The starting design was an antibody Fv, a paired heavy and light variable domain, modelled against a copper chaperone from Phnomibacter. Copper chaperones hand copper ions to partner proteins. Everything below, the structures as well as the binding outcomes, comes from computer prediction, and none of it has been tested at the bench.

Target sequence: MKVLYSFLVLLLMTTAAQAQQPKQQRAEIKVPQATCEPCKQIIEQMAPKYVDGLIKINVIFKRGVVQVTWYPDRTNLEEIKTAIANAGFDADDVTANPDTYKKLPACCKKPEATPSPK

Starting design: VH: EVQLVESGGGLVQPGGSLRLSCAASGFKNKVYEMSWVRQAPGKGLEWVATIYTGGGDTYYLDSVKGRFTISRDSSKNTLYLQMNSLRAEDTAVYYCAPLGFSPELYWGQGTLVTVSS VL: DIQMTQSPSSLSASVGDRVTITCKASQNIRHKLAWYQQKPGKAPKTLIYLAELLQTGVPSRFSGSGSGTDFTLTISSLQPEDFATYFCLQYRDSPYTFGQGTKVEIK

Co-folded model of the target and the binder:
């Protein structure tokens, strides 16, 4: 009786520990400013600094998108978009931090209005 | 402009309940998390609870866990703190604020909760 | 729980001085640190988030630095409106914890 109960308690404790393995989620975020190689380098270097649990970040500047993979128990898509915004880039519906935006290379900034038939 | 307005504070006896509200307006971006922070008279700041908007995950200070419930109504852009089983040590000004993930980090003016016989 | 220790607890300074306040975390919090200013009878005001990013509308004389466990708030040229109490907050791990505060007084 006692020995069987002790083995059952030990077995339950070991299975509970194994059930804590991390899961992964993926998404693609629209980042229209990400149009050149310098933008890719800035996003991939800066965004992981501002969010925990990001596994993978890959900017596809030909399409203006950022592919992300993360641990959902450590972060979420809104935090990741916000991290890209803190690097100076609009990320889906999240607006870029204006101070970091000013520091971006010209190819990473939004087009300015041209001085034409104004 | 961003505005946060807390309400629902007041005088309550130990063991009583109050529900705090925080009406939010003027954010240009979706708010990523909202928190309640309290300050007892003459004391420092103490974090109470946080709710994340993306998944609805909630986190609590240990001493309020099981007694307080943070929630939000996204259709009304309103944050709530349901406070049950109130104790004298819960006496404080309660603030709502986003804490530090994006540049729209404004605080409300606070609402006073007094728990006293 | 992660403890936050601010230094100094108080300081006296003159207008125009460079003021430095530090926070030390008991565990690695990466960049998940914010700085707040509070004047008597007022709500806190956010200065810095993610250790180094300026909140909207905060003057550029305020700056934050550090990562991991050691963090610094700097006021490059103290102004009369900067006499207040300053708090740091770690928000890496629940429970989120504030430092005890640093009171900056006029000399």
């Amino acid at each position: 009786m006692k020995v069987l109960y002790s083995f059952l308690v030990l077995l339950l404790m070991t299975t509970a520990a194994q059930a804590q393995q991390p899961k992964q989620q993926r998404a693609e975020i629209k980042v229209p400013q990400a149009t050149c190689e310098p933008c890719k380098q800035i996003i991939e270097q800066m965004a992981p600094k501002y969010v925990d649990g990001l596994i993978k970040i890959n900017v596809i500047f030909k399409r203006g998108v950022v592919q992300v993979t993360w641990y959902p128990d450590r972060t979420n898509l809104e935090e990741i978009k916000t991290a890209i915004a803190n690097a100076g880039f609009d990320a889906d519906d999240v607006t870029a931090n204006p101070d970091t935006y000013k520091k971006l290379p010209a190819c990473c900034k939004k087009p300015e209005a041209t001085p034409s038939p104004k | 402009e961003v505005q946060l307005v807390e309400s629902g504070g007041g005088l309550v006896q130990p063991g009583g309940s109050l529900r705090l509200s925080c009406a939010a307006s003027g954010f240009k971006n979706k708010v990523y998390e909202m928190s309640w922070v309290r300050q007892a008279p003459g004391k420092g700041l103490e974090w109470v609870a946080t709710i994340y908007t993306g998944g609805g995950d909630t986190y609590y200070l240990d001493s309020v866990k099981g007694r307080f419930t943070i929630s939000r109504d996204s259709s009304k852009n309103t944050l709530y703190l349901q406070m049950n089983s109130l104790r004298a040590e819960d006496t404080a000004v309660y603030y709502c604020a986003p804490l530090g993930f994006s540049p729209e980090l404004y605080w409300g003016q606070g609402t006073l909760v007094t728990v006293s016989s | 729980d992660i403890q936050m220790t601010q230094s100094p607890s108080s300081l006296s300074a003159s207008v125009g001085d460079r003021v430095t306040i530090t926070c030390k975390a008991s565990q690695n919090i990466r960049h998940k640190l914010a700085w707040y200013q509070q004047k008597p009878g007022k709500a806190p005001k956010t200065l810095i988030y993610l250790a180094e990013l300026l909140q909207t509308g905060v003057p550029s004389r305020f700056s934050g630095s550090g990562s991991g466990t050691d963090f610094t708030l700097t006021i490059s040229s103290l102004q009369p409106e900067d006499f207040a109490t300053y708090f740091c907050l770690q928000y890496r791990d629940s429970p989120y914890t504030f430092g005890q505060g640093t009171k900056v007084e006029i000399k």

Binder residues carry the prefix H: or L: for their chain and are counted straight along it, not by an antibody numbering scheme. Residues without a prefix belong to the target.

The design sat across a largely polar, charged surface, with the light chain over the helical stretch P48 to Y50 and the loop after it. There L:R30 and L:R92 formed salt bridges with D52, L:E52 paired with K49, and L:L50 and L:L53 packed against Y50. L:Y49 hydrogen-bonded to N86 and N97. The heavy chain covered the neighbouring helix and a distant loop: H:Y32 lay on E78 and E79, H:N29 held T95, and H:K30 formed a salt bridge with D93.

The first variant combined H:F101S in CDR-H3 with L:L50D in CDR-L2, and its computed binding went down. H:F101 had made a hydrogen bond to N86 through its backbone, while L:L50 had packed on Y50. The variant's own pose was too uncertain to show what replaced these contacts. Aspartate is charged and would be expected to make a poor substitute for leucine against an aromatic ring, but the two substitutions were not separated. The working design stayed as it was.

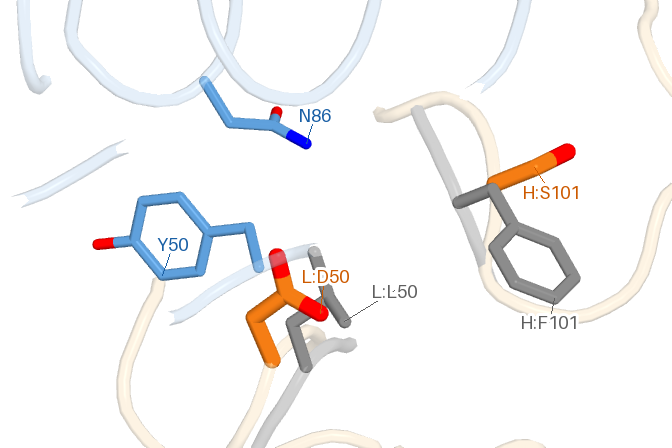
Close-up of H:F101S and L:L50D, with the old side chains in gray, the new ones in orange and target residues Y50 and N86 in blue, the variant being laid onto the earlier design's pose. The close-ups each come from a single predicted structure, whose polar contacts are dashed; the text counts only contacts that most of the models share.

Next came H:K30N in CDR-H1 with L:L50W. The pair was predicted to be damaging, and the working design was kept. H:K30 had faced D93 as a salt bridge partner, and asparagine has no charge to offer in return, which may have contributed. L:L50W put a much larger aromatic group where leucine had met Y50. No reliable pose emerged, so the share of each substitution remains unknown.

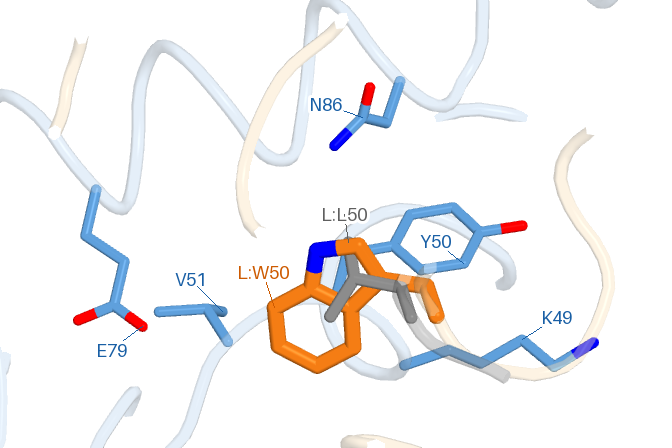
Close-up of L:L50W, with target residues K49, Y50, V51, E79 and N86.

L:Y49M, tried alone, was expected to hurt binding. This light-chain framework tyrosine had packed on N86 and hydrogen-bonded to both N86 and N97. Methionine is neither aromatic nor as polar, so it was probably a weak replacement beside two asparagines, although the new contacts could not be read with confidence. The tyrosine was retained.

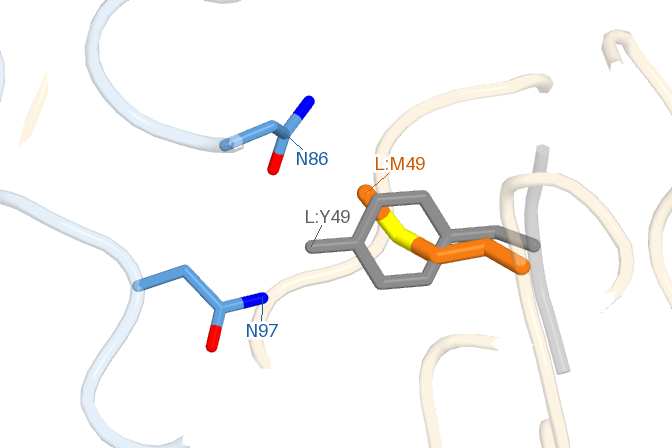
Close-up of L:Y49M laid onto the earlier design's pose, with target residues N86 and N97.

L:L50I was another single substitution, and predicted affinity fell by a wide margin. Isoleucine is as greasy as leucine and much the same size, so a loss of hydrophobic character cannot be the reason. The original leucine had packed on Y50; without a dependable pose for the variant, the contacts do not explain so large a drop. The working design again went forward unchanged.

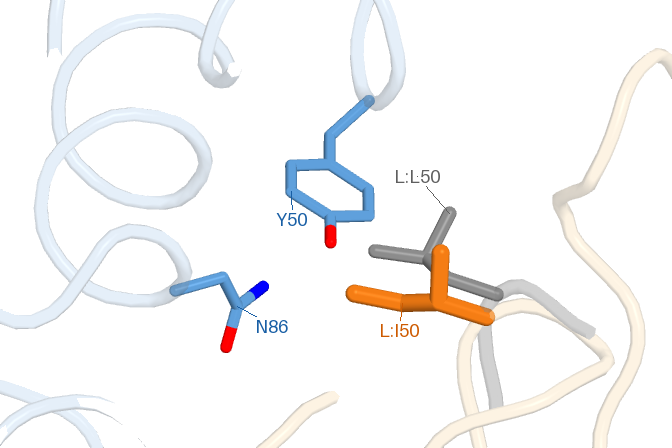
Close-up of L:L50I, with target residues Y50 and N86.

The variant carrying H:N29I and L:L53M was predicted to be strongly damaging. H:N29, in CDR-H1, had hydrogen-bonded to T95, including its backbone, and isoleucine's side chain cannot hydrogen-bond. That loss is a plausible contributor. L:L53 had packed on Y50 and N86 from CDR-L2, and methionine is also hydrophobic, but its effect here cannot be isolated. The new placement was uncertain, and neither substitution was carried forward.

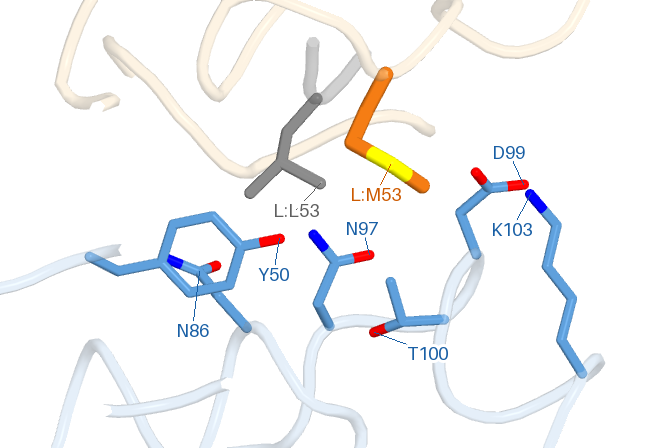
Close-up of L:L53M, with target residues Y50, N86, N97, D99, T100 and K103.

L:K32R in CDR-L1 was expected to help, and it became part of the working design. The lysine had only brushed past Y50 and D52, while the arginine was modelled in a salt bridge with E79. Both side chains are positively charged, so the gain probably reflects arginine's larger, broader charged group finding an acidic partner that lysine had not engaged.

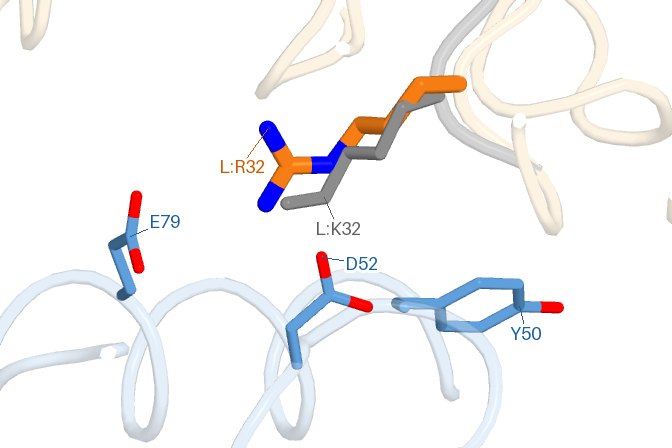
Close-up of L:K32R, with target residues Y50, D52 and E79.

With that arginine in place, L:L50Y was tried alone, and computed binding went down. Tyrosine brought an aromatic ring and a polar group to the spot where leucine packed on Y50. As the variant had no trustworthy pose, its contacts offer no specific reason. Leucine stayed.

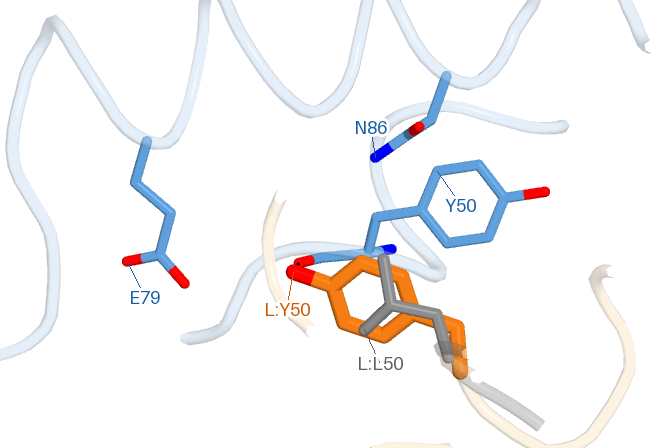
Close-up of L:L50Y, with target residues Y50, E79 and N86.

The following variant joined H:Y52R in CDR-H2 to L:H31Y in CDR-L1. Predicted affinity rose by a large step, and both substitutions entered the working design. H:Y52 had made no lasting contact with the target, whereas the arginine formed a salt bridge with E79. L:Y31 packed on K49, as the histidine had before it. The new opposite-charge pairing may account for part of the gain, but the two changes were made together and the credit cannot be divided. L:R30 lost its packing on D52 along the way.

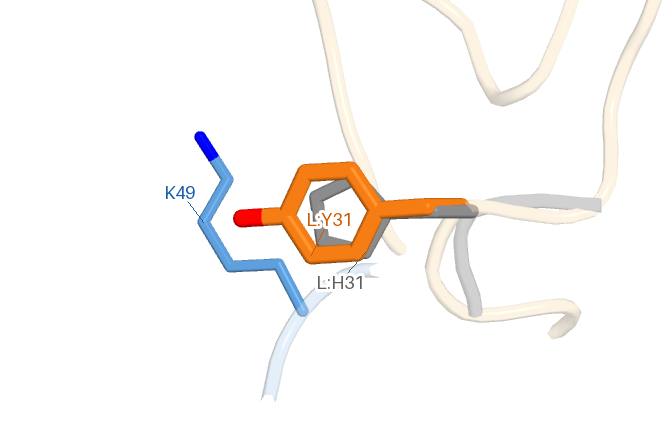
Close-up of L:H31Y, with target residue K49.

L:E52D with L:L53F was then predicted to be disadvantageous, and both were dropped. Aspartate kept a hydrogen bond to Y50 and packed on it, but the salt bridge with K49 disappeared. Its side chain is shorter than glutamate's, which may be why. L:F53 still packed on Y50 and N86. New contacts did appear elsewhere, including H:F101 on T82 and a salt bridge from L:R32 to E79, while H:P103 lost N97 and L:L54 lost D99. The gains evidently did not compensate in the prediction.

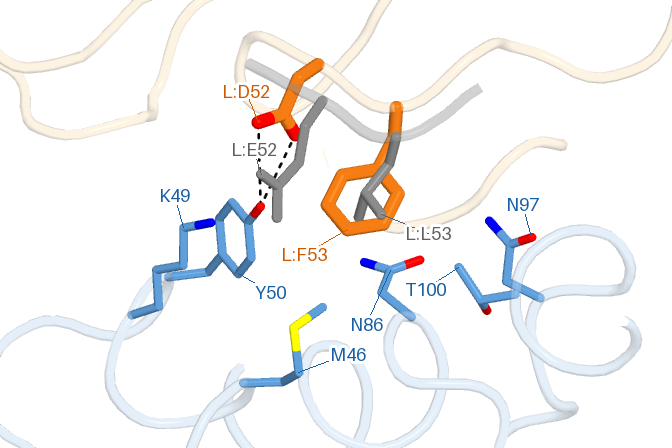
Close-up of L:E52D and L:L53F, with target residues M46, K49, Y50, N86, N97 and T100.

H:F101W was paired with L:R32K, and the combination was expected to hurt. The tryptophan packed on E79 and kept the backbone hydrogen bond to N86. On the light chain, L:R32 had by now been modelled in a salt bridge with D52, and the returning lysine made only slight contact with Y50 and E79. Losing that charge pairing is a reasonable suspect, though the tryptophan may share the blame. A regained salt bridge between H:K30 and D93 did not rescue the variant, and the working design stood.

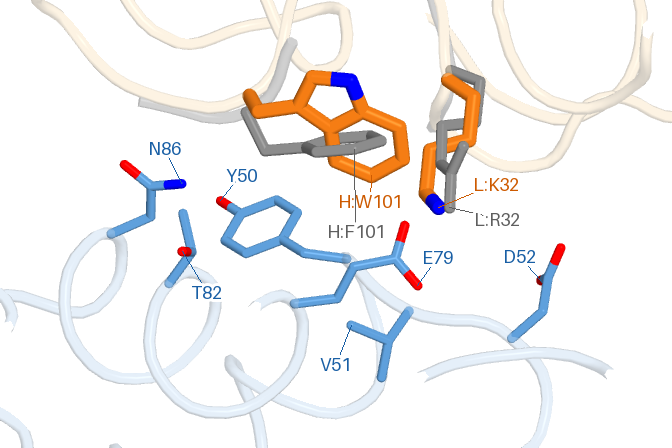
Close-up of H:F101W and L:R32K, with target residues Y50, V51, D52, E79, T82 and N86.

H:N29I returned in CDR-H1, this time beside H:Y32L, and the result was again predicted to be severely damaging. The asparagine's hydrogen bond to the backbone of T95 vanished, as did the tyrosine's packing on E79, and neither new side chain held the target steadily. Two purely hydrophobic groups probably suited this polar edge poorly. H:R52 gained a hydrogen bond to the backbone of R74, but the substitutions were rejected.

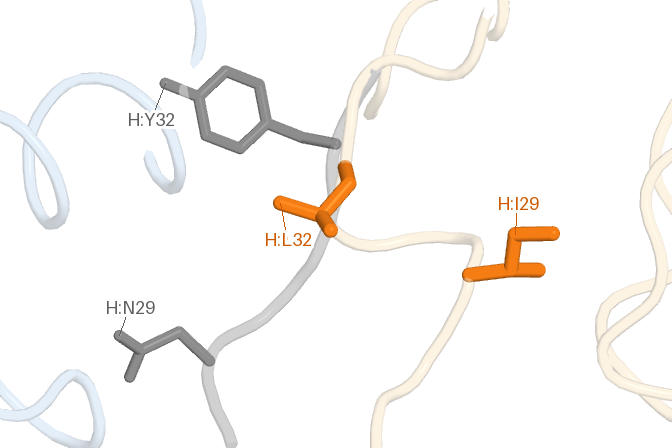
Close-up of H:N29I and H:Y32L, with the old binder laid onto the new pose and no target residue close enough to be drawn.

L:L53W, on its own, lowered computed binding. Yet the tryptophan touched more of the target than leucine had: it kept Y50 and N86, added M46 and T100, and hydrogen-bonded to Y50. Contacts near the substitution therefore do not explain the result. Elsewhere H:P103 came away from N97 and L:L54 from D99, possibly because the bulkier side chain disturbed the fit. Leucine was kept.

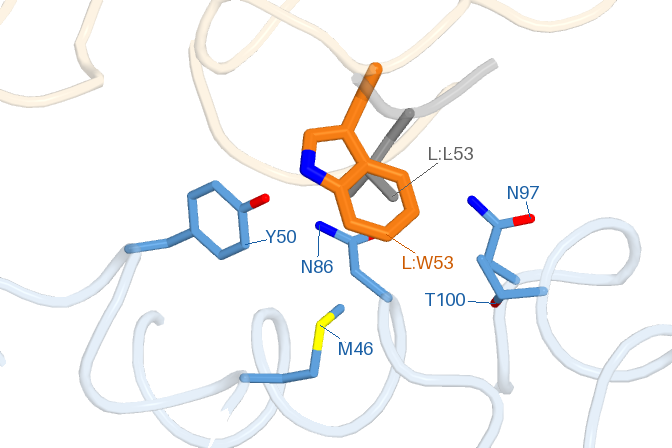
Close-up of L:L53W, with target residues M46, Y50, N86, N97 and T100.

H:P103L in CDR-H3 was predicted to be highly unfavorable. The proline had packed on N97; the leucine only skimmed Y50. L:Y49 also lost its packing on N86, and L:L54 its packing on D99. Leucine is larger and more flexible than proline, so it may have unsettled the surrounding fit. The proline remained in the working design.

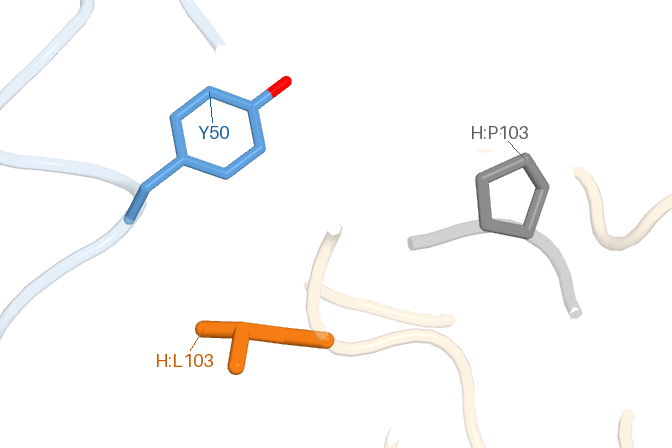
Close-up of H:P103L, with the old binder laid onto the new pose and target residue Y50.

L:Y31N sent predicted affinity sharply down and was not adopted. The tyrosine had packed on K49, and the smaller asparagine instead hydrogen-bonded to that residue's backbone. Nearby, L:R30 lost its hydrogen bond to the backbone of P48, and L:R92 its salt bridge with D52. Asparagine lacks the aromatic surface that lay against K49, which probably mattered.

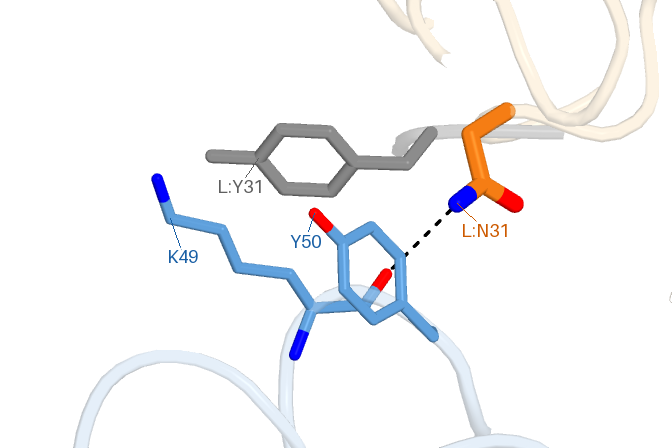
Close-up of L:Y31N, with target residues K49 and Y50.

H:F101L came together with L:I29V, and the pair was predicted to be advantageous, so both were taken into the working design. H:L101 packed on E79 and preserved the backbone hydrogen bond to N86. L:I29 had no steady contact with the target, and neither did the valine. The E79 contact cannot be the whole explanation, since the tryptophan variant made it too. Leucine's intermediate size may fit better, but the benefit belongs to the pair. It came even though H:P103 no longer packed on N97.

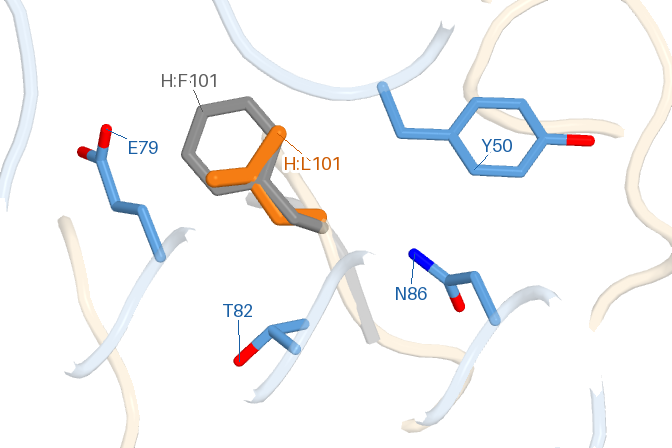
Close-up of H:F101L, with target residues Y50, E79, T82 and N86.

That last working design was the best overall, with computed binding far better than at the start. It carried H:Y52R, H:F101L, L:I29V, L:H31Y and L:K32R.

Final design: VH: EVQLVESGGGLVQPGGSLRLSCAASGFKNKVYEMSWVRQAPGKGLEWVATIRTGGGDTYYLDSVKGRFTISRDSSKNTLYLQMNSLRAEDTAVYYCAPLGLSPELYWGQGTLVTVSS VL: DIQMTQSPSSLSASVGDRVTITCKASQNVRYRLAWYQQKPGKAPKTLIYLAELLQTGVPSRFSGSGSGTDFTLTISSLQPEDFATYFCLQYRDSPYTFGQGTKVEIK

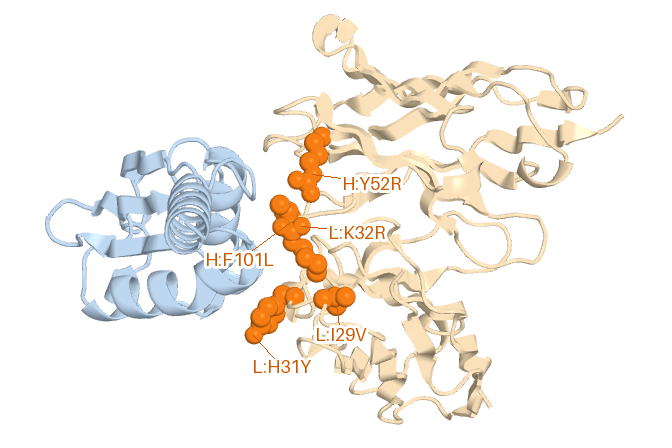
The whole final complex, with the target in pale blue, the binder in pale orange and the side chains that differ from the start shown as orange spheres.

For this target, the predictions favor a binder that answers a polar, charged surface with matching chemistry. Around D52 they favor positive charge, supplied by L:R30 and L:R92. Arginine is also favored at L:32, where it replaced lysine to advantage, though its partner shifted between E79 and D52 and neither salt bridge is listed in the final interface. The same caution applies to H:R52, whose E79 contact is also absent there. Opposite K49, an aromatic side chain at L:31 and a glutamate at L:52 look best, with the case against aspartate at L:52 blurred by its companion change.

Against Y50, leucine is the side chain to keep at L:50 and L:53. Isoleucine and tyrosine failed alone in the predictions at the first, and tryptophan at the second, so neither extra bulk nor hydrophobicity is enough. Tyrosine at L:49 suits N86 and N97. On the heavy chain, the predictions favor polar asparagine at H:29 and tyrosine at H:32, although the evidence comes from combined changes. They also favor proline at H:103, even if its contact with N97 seems dispensable, and probably leucine at H:101. What to avoid is greasy replacements at the polar heavy-chain edge, loss of charge near acidic residues, and larger side chains added merely to gain contacts.